A glutamate on one helix of the target, an acyl carrier protein from Bacillus, sits beside a hydrophobic patch of valine and phenylalanine, with more acidic side chains nearby. The binder, a nanobody, reaches this glutamate with both CDR1 and CDR2. All structures here are computed, and every rise or fall in binding is a prediction that no measurement has checked.

Target sequence: MTNVTGTKFTYEQVQDVIITVIKEEASVDEVALDATLQDLDVDSLLFAEIMIVLQDEFDQELEVEEHLNPKESKPTVNDMVKAVYTCLQV

Starting nanobody: QLQLVESGGGLVQAGGSMRLSCAASGTVDILSIGWHRQAPGKQRELVAKILVNAIQYDDSVKGRFTISRDNTKNTVYLQMNSLKVEDTAVYYCAATEFRRGRRTYWGQGTQVTVSS

In silico complex, binder last:
Amino acid sequence: MTNVTGTKFTYEQVQDVIITVIKEEASVDEVALDATLQDLDVDSLLFAEIMIVLQDEFDQELEVEEHLNPKESKPTVNDMVKAVYTCLQV
Amino acid sequence: QLQLVESGGGLVQAGGSMRLSCAASGTVDILSIGWHRQAPGKQRELVAKILVNAIQYDDSVKGRFTISRDNTKNTVYLQMNSLKVEDTAVYYCAATEFRRGRRTYWGQGTQVTVSS
Repeated sequence: MTNVTGTKFTYEQVQDVIITVIKEEASVDEVALDATLQDLDVDSLLFAEIMIVLQDEFDQELEVEEHLNPKESKPTVNDMVKAVYTCLQV
Repeated sequence: QLQLVESGGGLVQAGGSMRLSCAASGTVDILSIGWHRQAPGKQRELVAKILVNAIQYDDSVKGRFTISRDNTKNTVYLQMNSLKVEDTAVYYCAATEFRRGRRTYWGQGTQVTVSS
């Protein structure tokens, strides 16, 4: 499966999908890119549920943990977008 | 509940064009919506999908088929151009809702037959 460009999803497409899924799954009206997942009340269980949705819809495994700093930072929405986008390019 | 009703199928000569429509009715928030097809003796396969703003096509139809959506009518279209005999299949509209446990809804299907 390829996107309209024939190869890869664009960063903007991935961003739009992730923001939309977060809004719906976390029941928030607005998702700022610089908000942390913690700020949006996205705990580890909800994060895992969001990742299952993304993996199913993009039809591939998304091993985002290798692209997120697990201990020294509080990941933002943009950090998540970047991680997912990177997974979709390989 | 979400109901999907396909229309527009039928018989067409190779090289011709056809447009399929899928009218969605219900109160469910849709994550993705698109078209699958099942040719005789084959498994159902994804043809085209709109995931939020991302459009995906199977490689065999890219450049020939165009998926589009009219949000004012809750309708998604598949414009099929340069049709080939191998495009003959039952085409199904499918939509996946938001929420934990996500559910996929299927239409009844519409036959597209491409004659040589």

Residues are numbered sequentially along each chain, not by an antibody scheme. In the starting model, the binder's Leu31, Ser32 and Lys49 gather around that glutamate, target Glu57. The rest of CDR2 lies across the target's Phe9, Gln13, Asp16, Val17, Thr20 and Phe58. In CDR3, Phe98 rests on the target's Thr20, Val21 and Glu24, while arginines reach its Glu49 and Asp56. Each variant is made from the running best and compared with it.

R102L, in CDR3, ranks lower than the starting design. The binder's Arg102 lies against target Val53 and forms a salt bridge with target Asp56. Leucine could keep a nonpolar contact but cannot pair with a carboxylate, which may be the cost. The variant has no reliably modelled pose, so its own contacts are unknown.

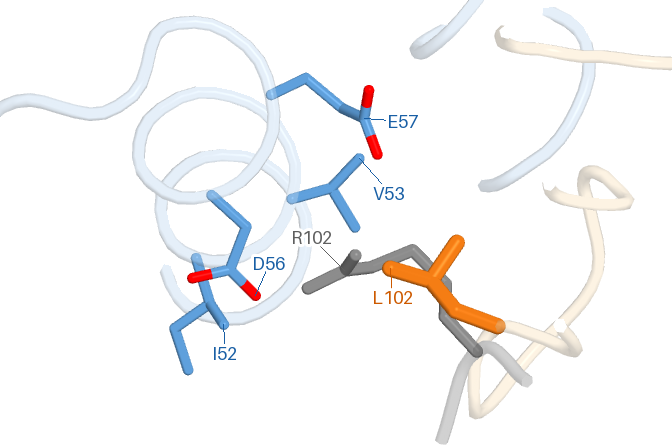
R102L near target Val53, Asp56 and Glu57, with the old side chain in gray, the new one in orange and target residues in blue. These views use one predicted model apiece and draw its polar contacts as dashes; the text counts only contacts that most of the models share.

With N53D+A54K, computed binding goes down sharply. In CDR2, Asn53 hydrogen-bonds to target Asp16, and Ala54 fits against target Phe9 and Gln13. Aspartate would turn the first contact into a meeting of negative charges, and lysine would put a long, charged chain where a methyl group sits. Either could be responsible, and the model cannot place this variant with confidence.

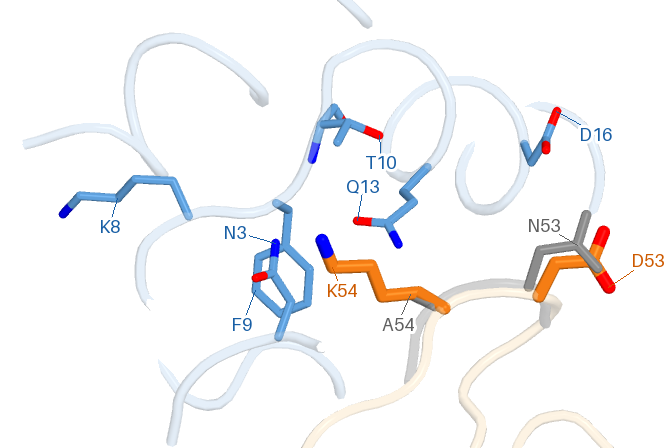
N53D+A54K laid onto the earlier design's pose, near target Phe9, Gln13 and Asp16.

L31I+R102H ranks about level with the start and is not kept. Isoleucine in CDR1 leans on target Glu57 as leucine does. The binder's His102 gives up the salt bridge but stays against target Val53, and it touches and hydrogen-bonds to target Asp56 and Glu57. Set beside R102L, this suggests that hydrogen bonds can stand in for the charge pair, although the two replacements might also offset each other.

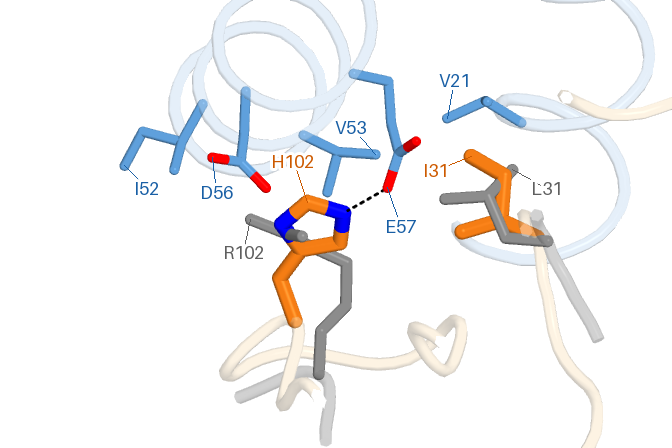
L31I+R102H with target Val21, Val53, Asp56 and Glu57.

L31Y underperforms the start in silico. The binder's Leu31 touches target Glu57, whereas tyrosine finds no lasting partner. Elsewhere, the binder's Phe98 and Arg102 gain contact with that glutamate, and its Asp29 no longer sits near the like charge of target Glu24, but these shifts do not compensate. The aromatic ring probably fits this spot less well than an aliphatic side chain.

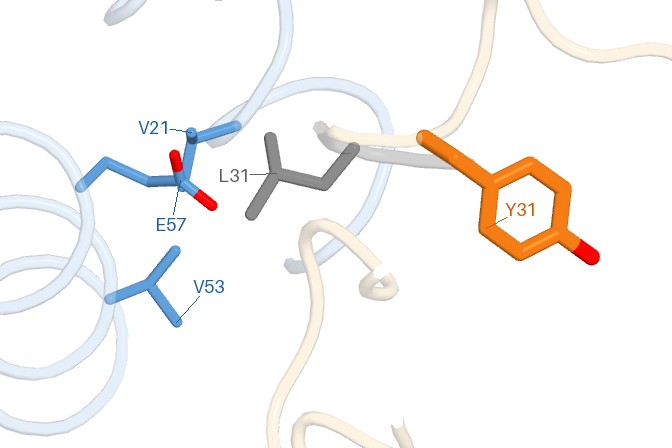
L31Y beside target Val21, Val53 and Glu57.

Predicted affinity decreases with R100K+R102G. These CDR3 arginines form salt bridges with target Glu49 and Asp56, respectively. Lysine preserves the first charge, while glycine removes the second side chain altogether and may loosen the loop. That would agree with the other replacements at position 102, but no dependable pose emerges and neither change is tested alone.

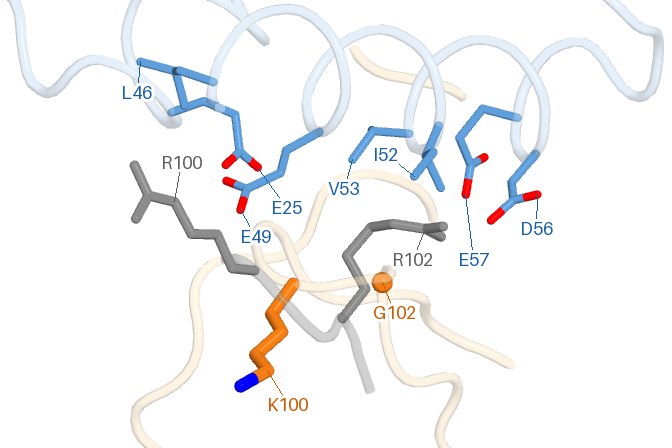
R100K+R102G with target Glu25, Glu49, Val53 and Asp56.

L31R scores far below the start. A positive charge next to target Glu57 might look attractive, yet exchanging the leucine that rests there for arginine leaves the complex without a trustworthy pose. Taken with the isoleucine and tyrosine variants, this suggests that binder position 31 prefers a modest aliphatic shape. A nearby acid does not guarantee room for a salt bridge.

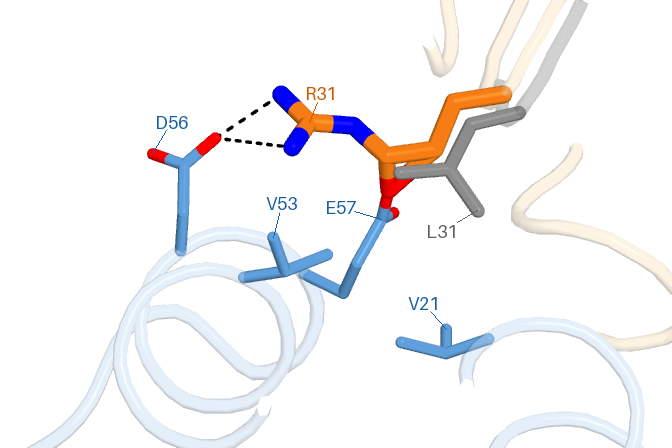
L31R near target Val21, Val53, Asp56 and Glu57.

I55P, in CDR2, ranks higher than the start and becomes the running best. Ile55 only grazes target Thr2, and proline likewise just brushes the target's Thr2, Asn3, Phe9 and Gln13. The binder's Tyr57 also gains contact with target Asn3. Such light contacts explain little. Because proline restricts the backbone, one plausible reading is that it holds CDR2 in a shape suited to the site.

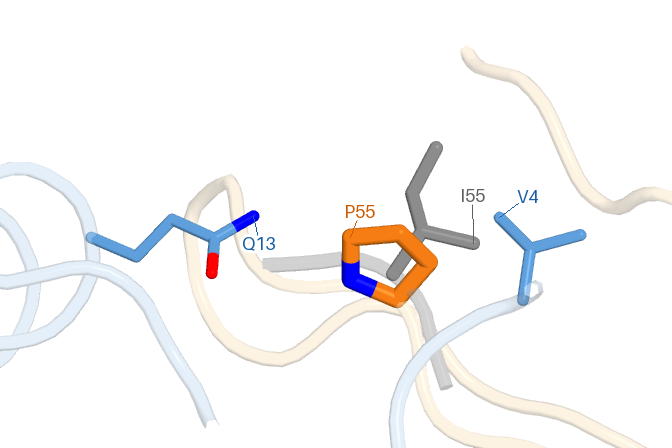
I55P with target Val4 and Gln13.

Adding L51K to this design sends computed binding steeply down. The binder's Leu51 nestles among target Val17, Glu57 and Phe58. Lysine might reach the glutamate, but it would also bring a charge into largely nonpolar surroundings, where shedding water is costly. This is inferred from the old contacts, since the variant's position on the target is uncertain.

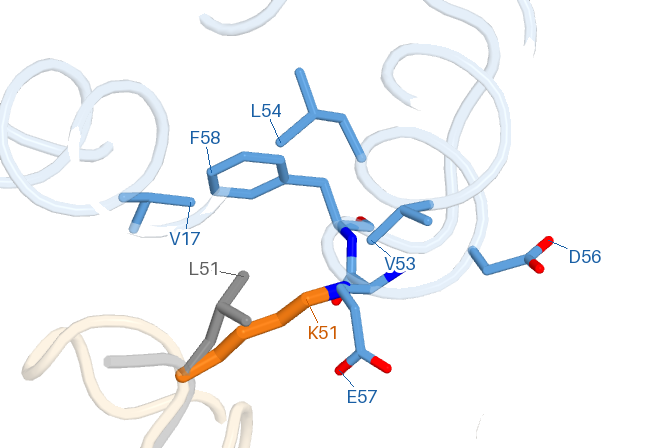
L51K laid onto the earlier design's pose, among target Val17, Glu57 and Phe58.

Q56I outperforms the running best in silico and is carried forward with I55P. Beforehand, the binder's Gln56 touches target Met1 and Phe9 and hydrogen-bonds to the backbone of target Glu57. Isoleucine loses that bond and settles against the target's Phe9 and Phe58. Contacts from the binder's Leu46 and Tyr57 to the target's N-terminus also disappear. A better hydrophobic match to the aromatic rings seems to outweigh these losses.

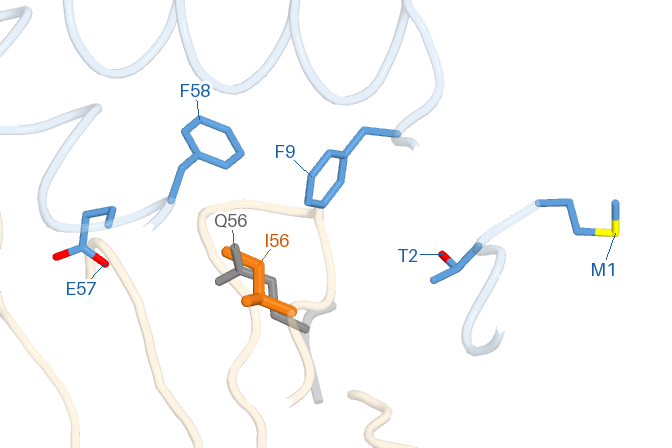
Q56I with target Met1, Phe9, Glu57 and Phe58.

S32Y brings a large decrease in predicted affinity. The binder's small Ser32 hydrogen-bonds to target Glu57. Tyrosine also carries a hydroxyl, but at the far end of a bulky ring, so it probably cannot make the same bond without pushing the proteins apart. No convincing pose is available to check this.

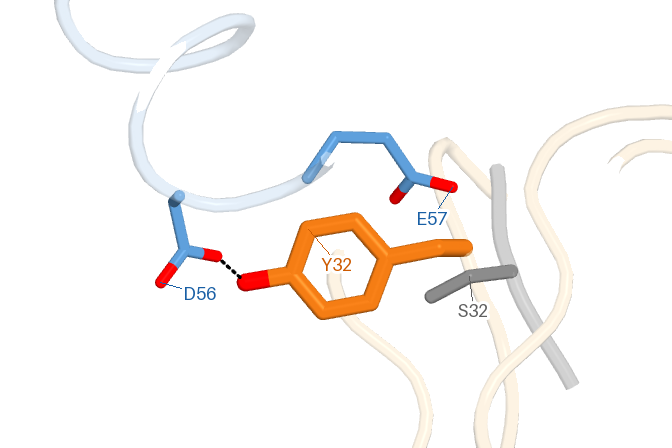
S32Y beside target Asp56 and Glu57.

S32N+K49N ranks far lower than the running best. Asparagine at binder position 32 keeps a hydrogen bond to target Glu57. The binder's Lys49, however, lies along that glutamate, pairs with its charge and hydrogen-bonds to its backbone, and Asn49 holds none of these contacts. Packing between binder Asn53 and target Asp16 is lost too. The missing lysine is a plausible cause, though the pair does not separate it from the added bulk at position 32.

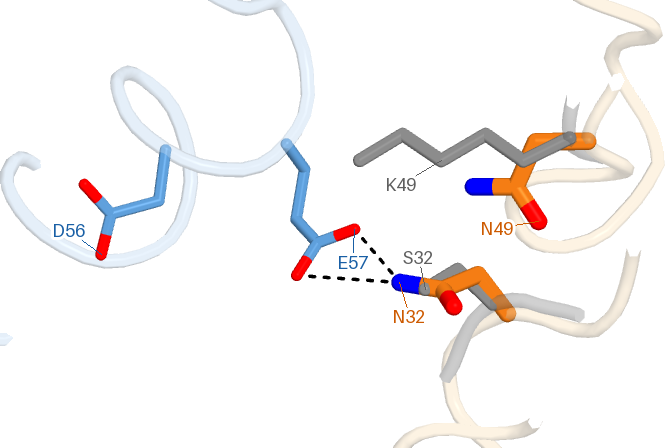
S32N+K49N with target Asp56 and Glu57.

With P55N, computed binding goes down. In the running best, the binder's Pro55 rests on target Thr2. Asparagine only skims target Phe9, while binder Val52 gains contact with target Asp16. Proline has now ranked above both a nonpolar and a polar alternative, which supports the idea that its backbone constraint matters.

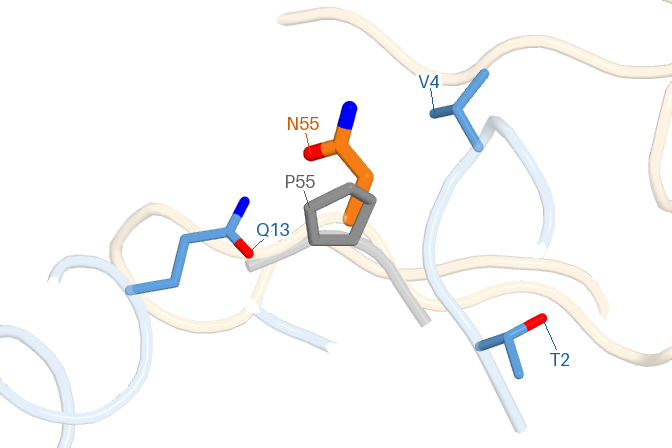
P55N near target Thr2, Val4 and Gln13.

R99K leaves predicted affinity essentially unchanged and is not adopted. In the running best, Arg99 of CDR3 forms salt bridges with target Glu25 and Glu49, whereas lysine makes no persistent contact. Packing on target Asp16 also passes from binder Asn53 to Val52. The contacts do not explain the tie, though exposed salt bridges often contribute little because water competes for both partners.

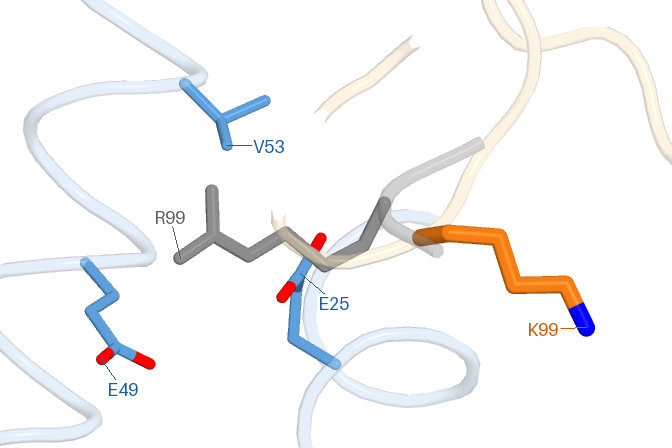
R99K with target Glu25, Glu49 and Val53.

D29Y+N53S scores on a par with the running best, which stays as it is. Tyrosine removes the like-charge pairing of binder Asp29 with target Glu24 but hardly touches that residue, which now bonds to binder Arg99. Serine at position 53 keeps the hydrogen bond to target Asp16 without asparagine's packing on it and on target Gln13, and binder Val52 gains contact with the aspartate. Both positions may tolerate these replacements, or a gain and a loss may cancel.

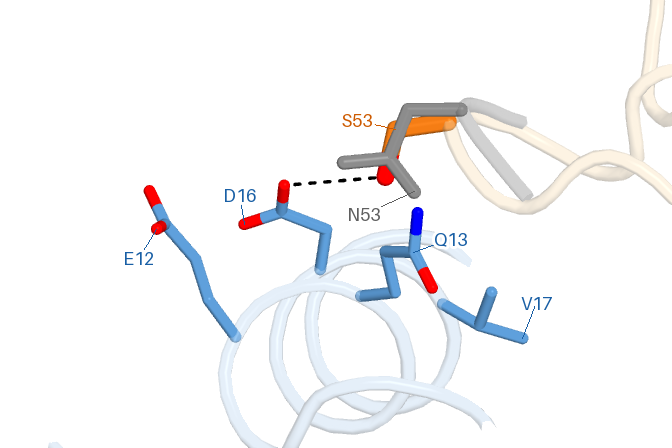
N53S with target Gln13, Asp16 and Val17.

S32A+L51T underperforms by a wide margin in silico. Alanine lacks the hydroxyl that links binder Ser32 to target Glu57. Threonine at position 51 makes its own hydrogen bond to that glutamate and still touches target Val17, but no longer reaches target Phe58. Target Gln13 also trades packing with binder Ala54 for a backbone hydrogen bond from Asn53. The new polar contacts apparently cannot make up for what is lost, although the blame cannot be divided between the replacements.

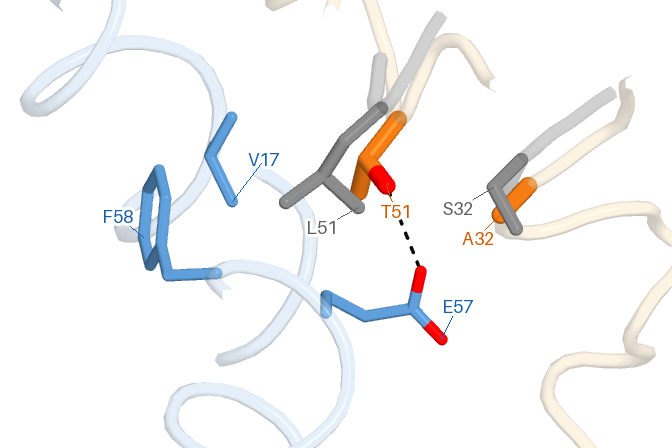
S32A+L51T among target Val17, Glu57 and Phe58.

K49R scores below the running best. Arginine retains both the salt bridge and the backbone hydrogen bond to target Glu57, but loses lysine's packing against it. The binder's Ser32 also loses its hydrogen bond there, and packing on target Asp16 shifts from binder Asn53 to Val52. Charge alone seems insufficient, perhaps because the broader guanidinium group disturbs the arrangement around the glutamate.

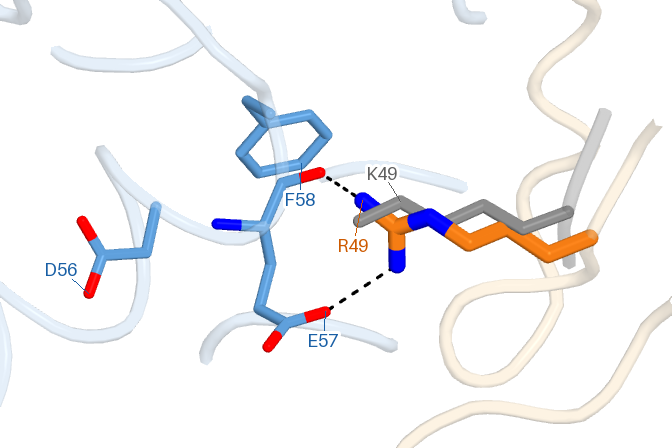
K49R beside target Asp56, Glu57 and Phe58.

Predicted affinity increases with L51I+F98L, and both replacements join the running best. The binder's Ile51 keeps leucine's contacts with target Val17, Glu57 and Phe58, while Leu98 stays on target Thr20 and Glu24 but lets go of Val21. The charges of CDR3 rearrange: Arg100 pairs with target Glu49 and touches Glu25, and Arg102 switches its salt bridge from target Asp56 to Glu25. Binder Asp29 is also no longer close to target Glu24. The gain could come from a snugger fit at position 51, from the shifted loop, or from both.

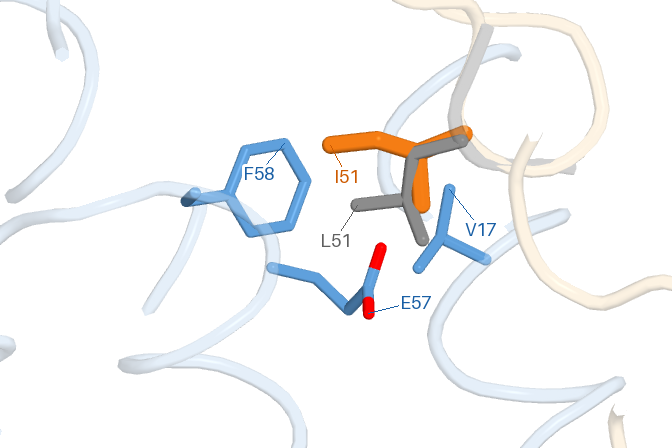
L51I with target Val17, Glu57 and Phe58.

S32P ranks far lower than this running best. Proline touches target Glu57 but cannot donate serine's hydrogen bond. Other contacts slip as well: the binder's Leu31, Ile51 and Leu98 part from the target's Glu57, Phe58 and Thr20, respectively. New packing by binder Ile30 on target Thr20 and Glu24, and a restored bridge from Arg102 to target Asp56, do not compensate. The constraint that appears useful in CDR2 may distort CDR1.

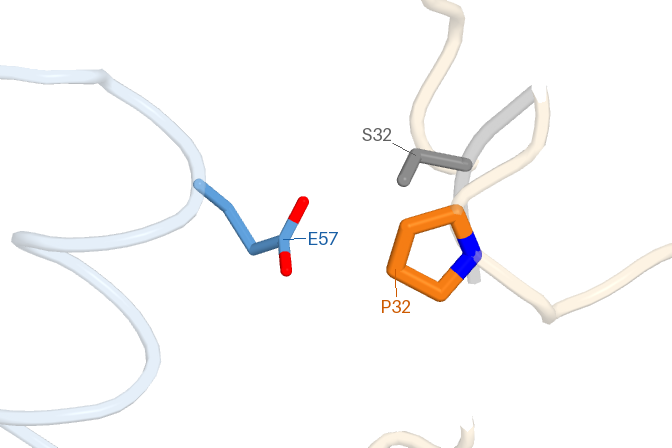
S32P beside target Glu57.

The best design overall carries L51I+I55P+Q56I+F98L. It ranks far higher than the start, and its interface is predicted with confidence.

Final sequence: QLQLVESGGGLVQAGGSMRLSCAASGTVDILSIGWHRQAPGKQRELVAKIIVNAPIYDDSVKGRFTISRDNTKNTVYLQMNSLKVEDTAVYYCAATELRRGRRTYWGQGTQVTVSS

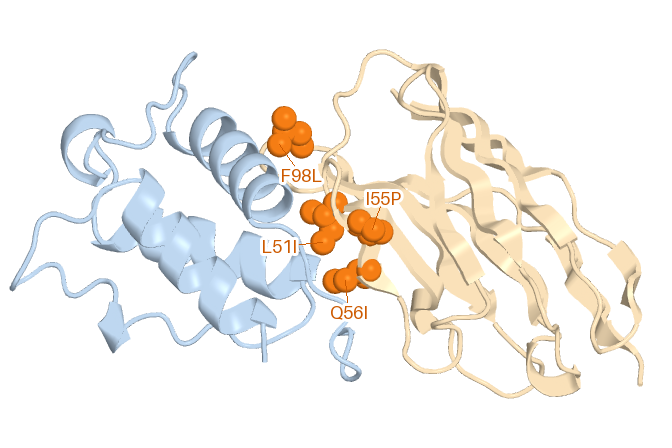
The whole final complex, with the target in pale blue, the binder in pale orange and the side chains that differ from the start as orange spheres.

The predictions favor a binder that holds target Glu57 closely and covers the hydrophobic patch beside it. Around the glutamate, they favor lysine at binder position 49, a small hydrogen-bonding serine at 32, and leucine or perhaps isoleucine at 31. Over the target's Phe9, Val17 and Phe58, they favor branched hydrophobic side chains at binder positions 51 and 56, supported by proline at 55. Isoleucine at 51 is favored together with leucine at 98. A neutral hydrogen-bond donor at binder position 53 appears to suit target Asp16, and arginine or possibly histidine at 102 suits the acidic rim, where the exact charge partners can vary.

The predictions argue against tyrosine or arginine at binder position 31, bulk or proline at 32, even a conservative arginine at 49, a charge at 51, aspartate at 53 combined with lysine at 54, and the loss of a polar side chain at 102. Although the site is acidic, no variant that adds a positive charge ranks higher, and the computed gains come from nonpolar replacements that appear to refine packing and loop shape.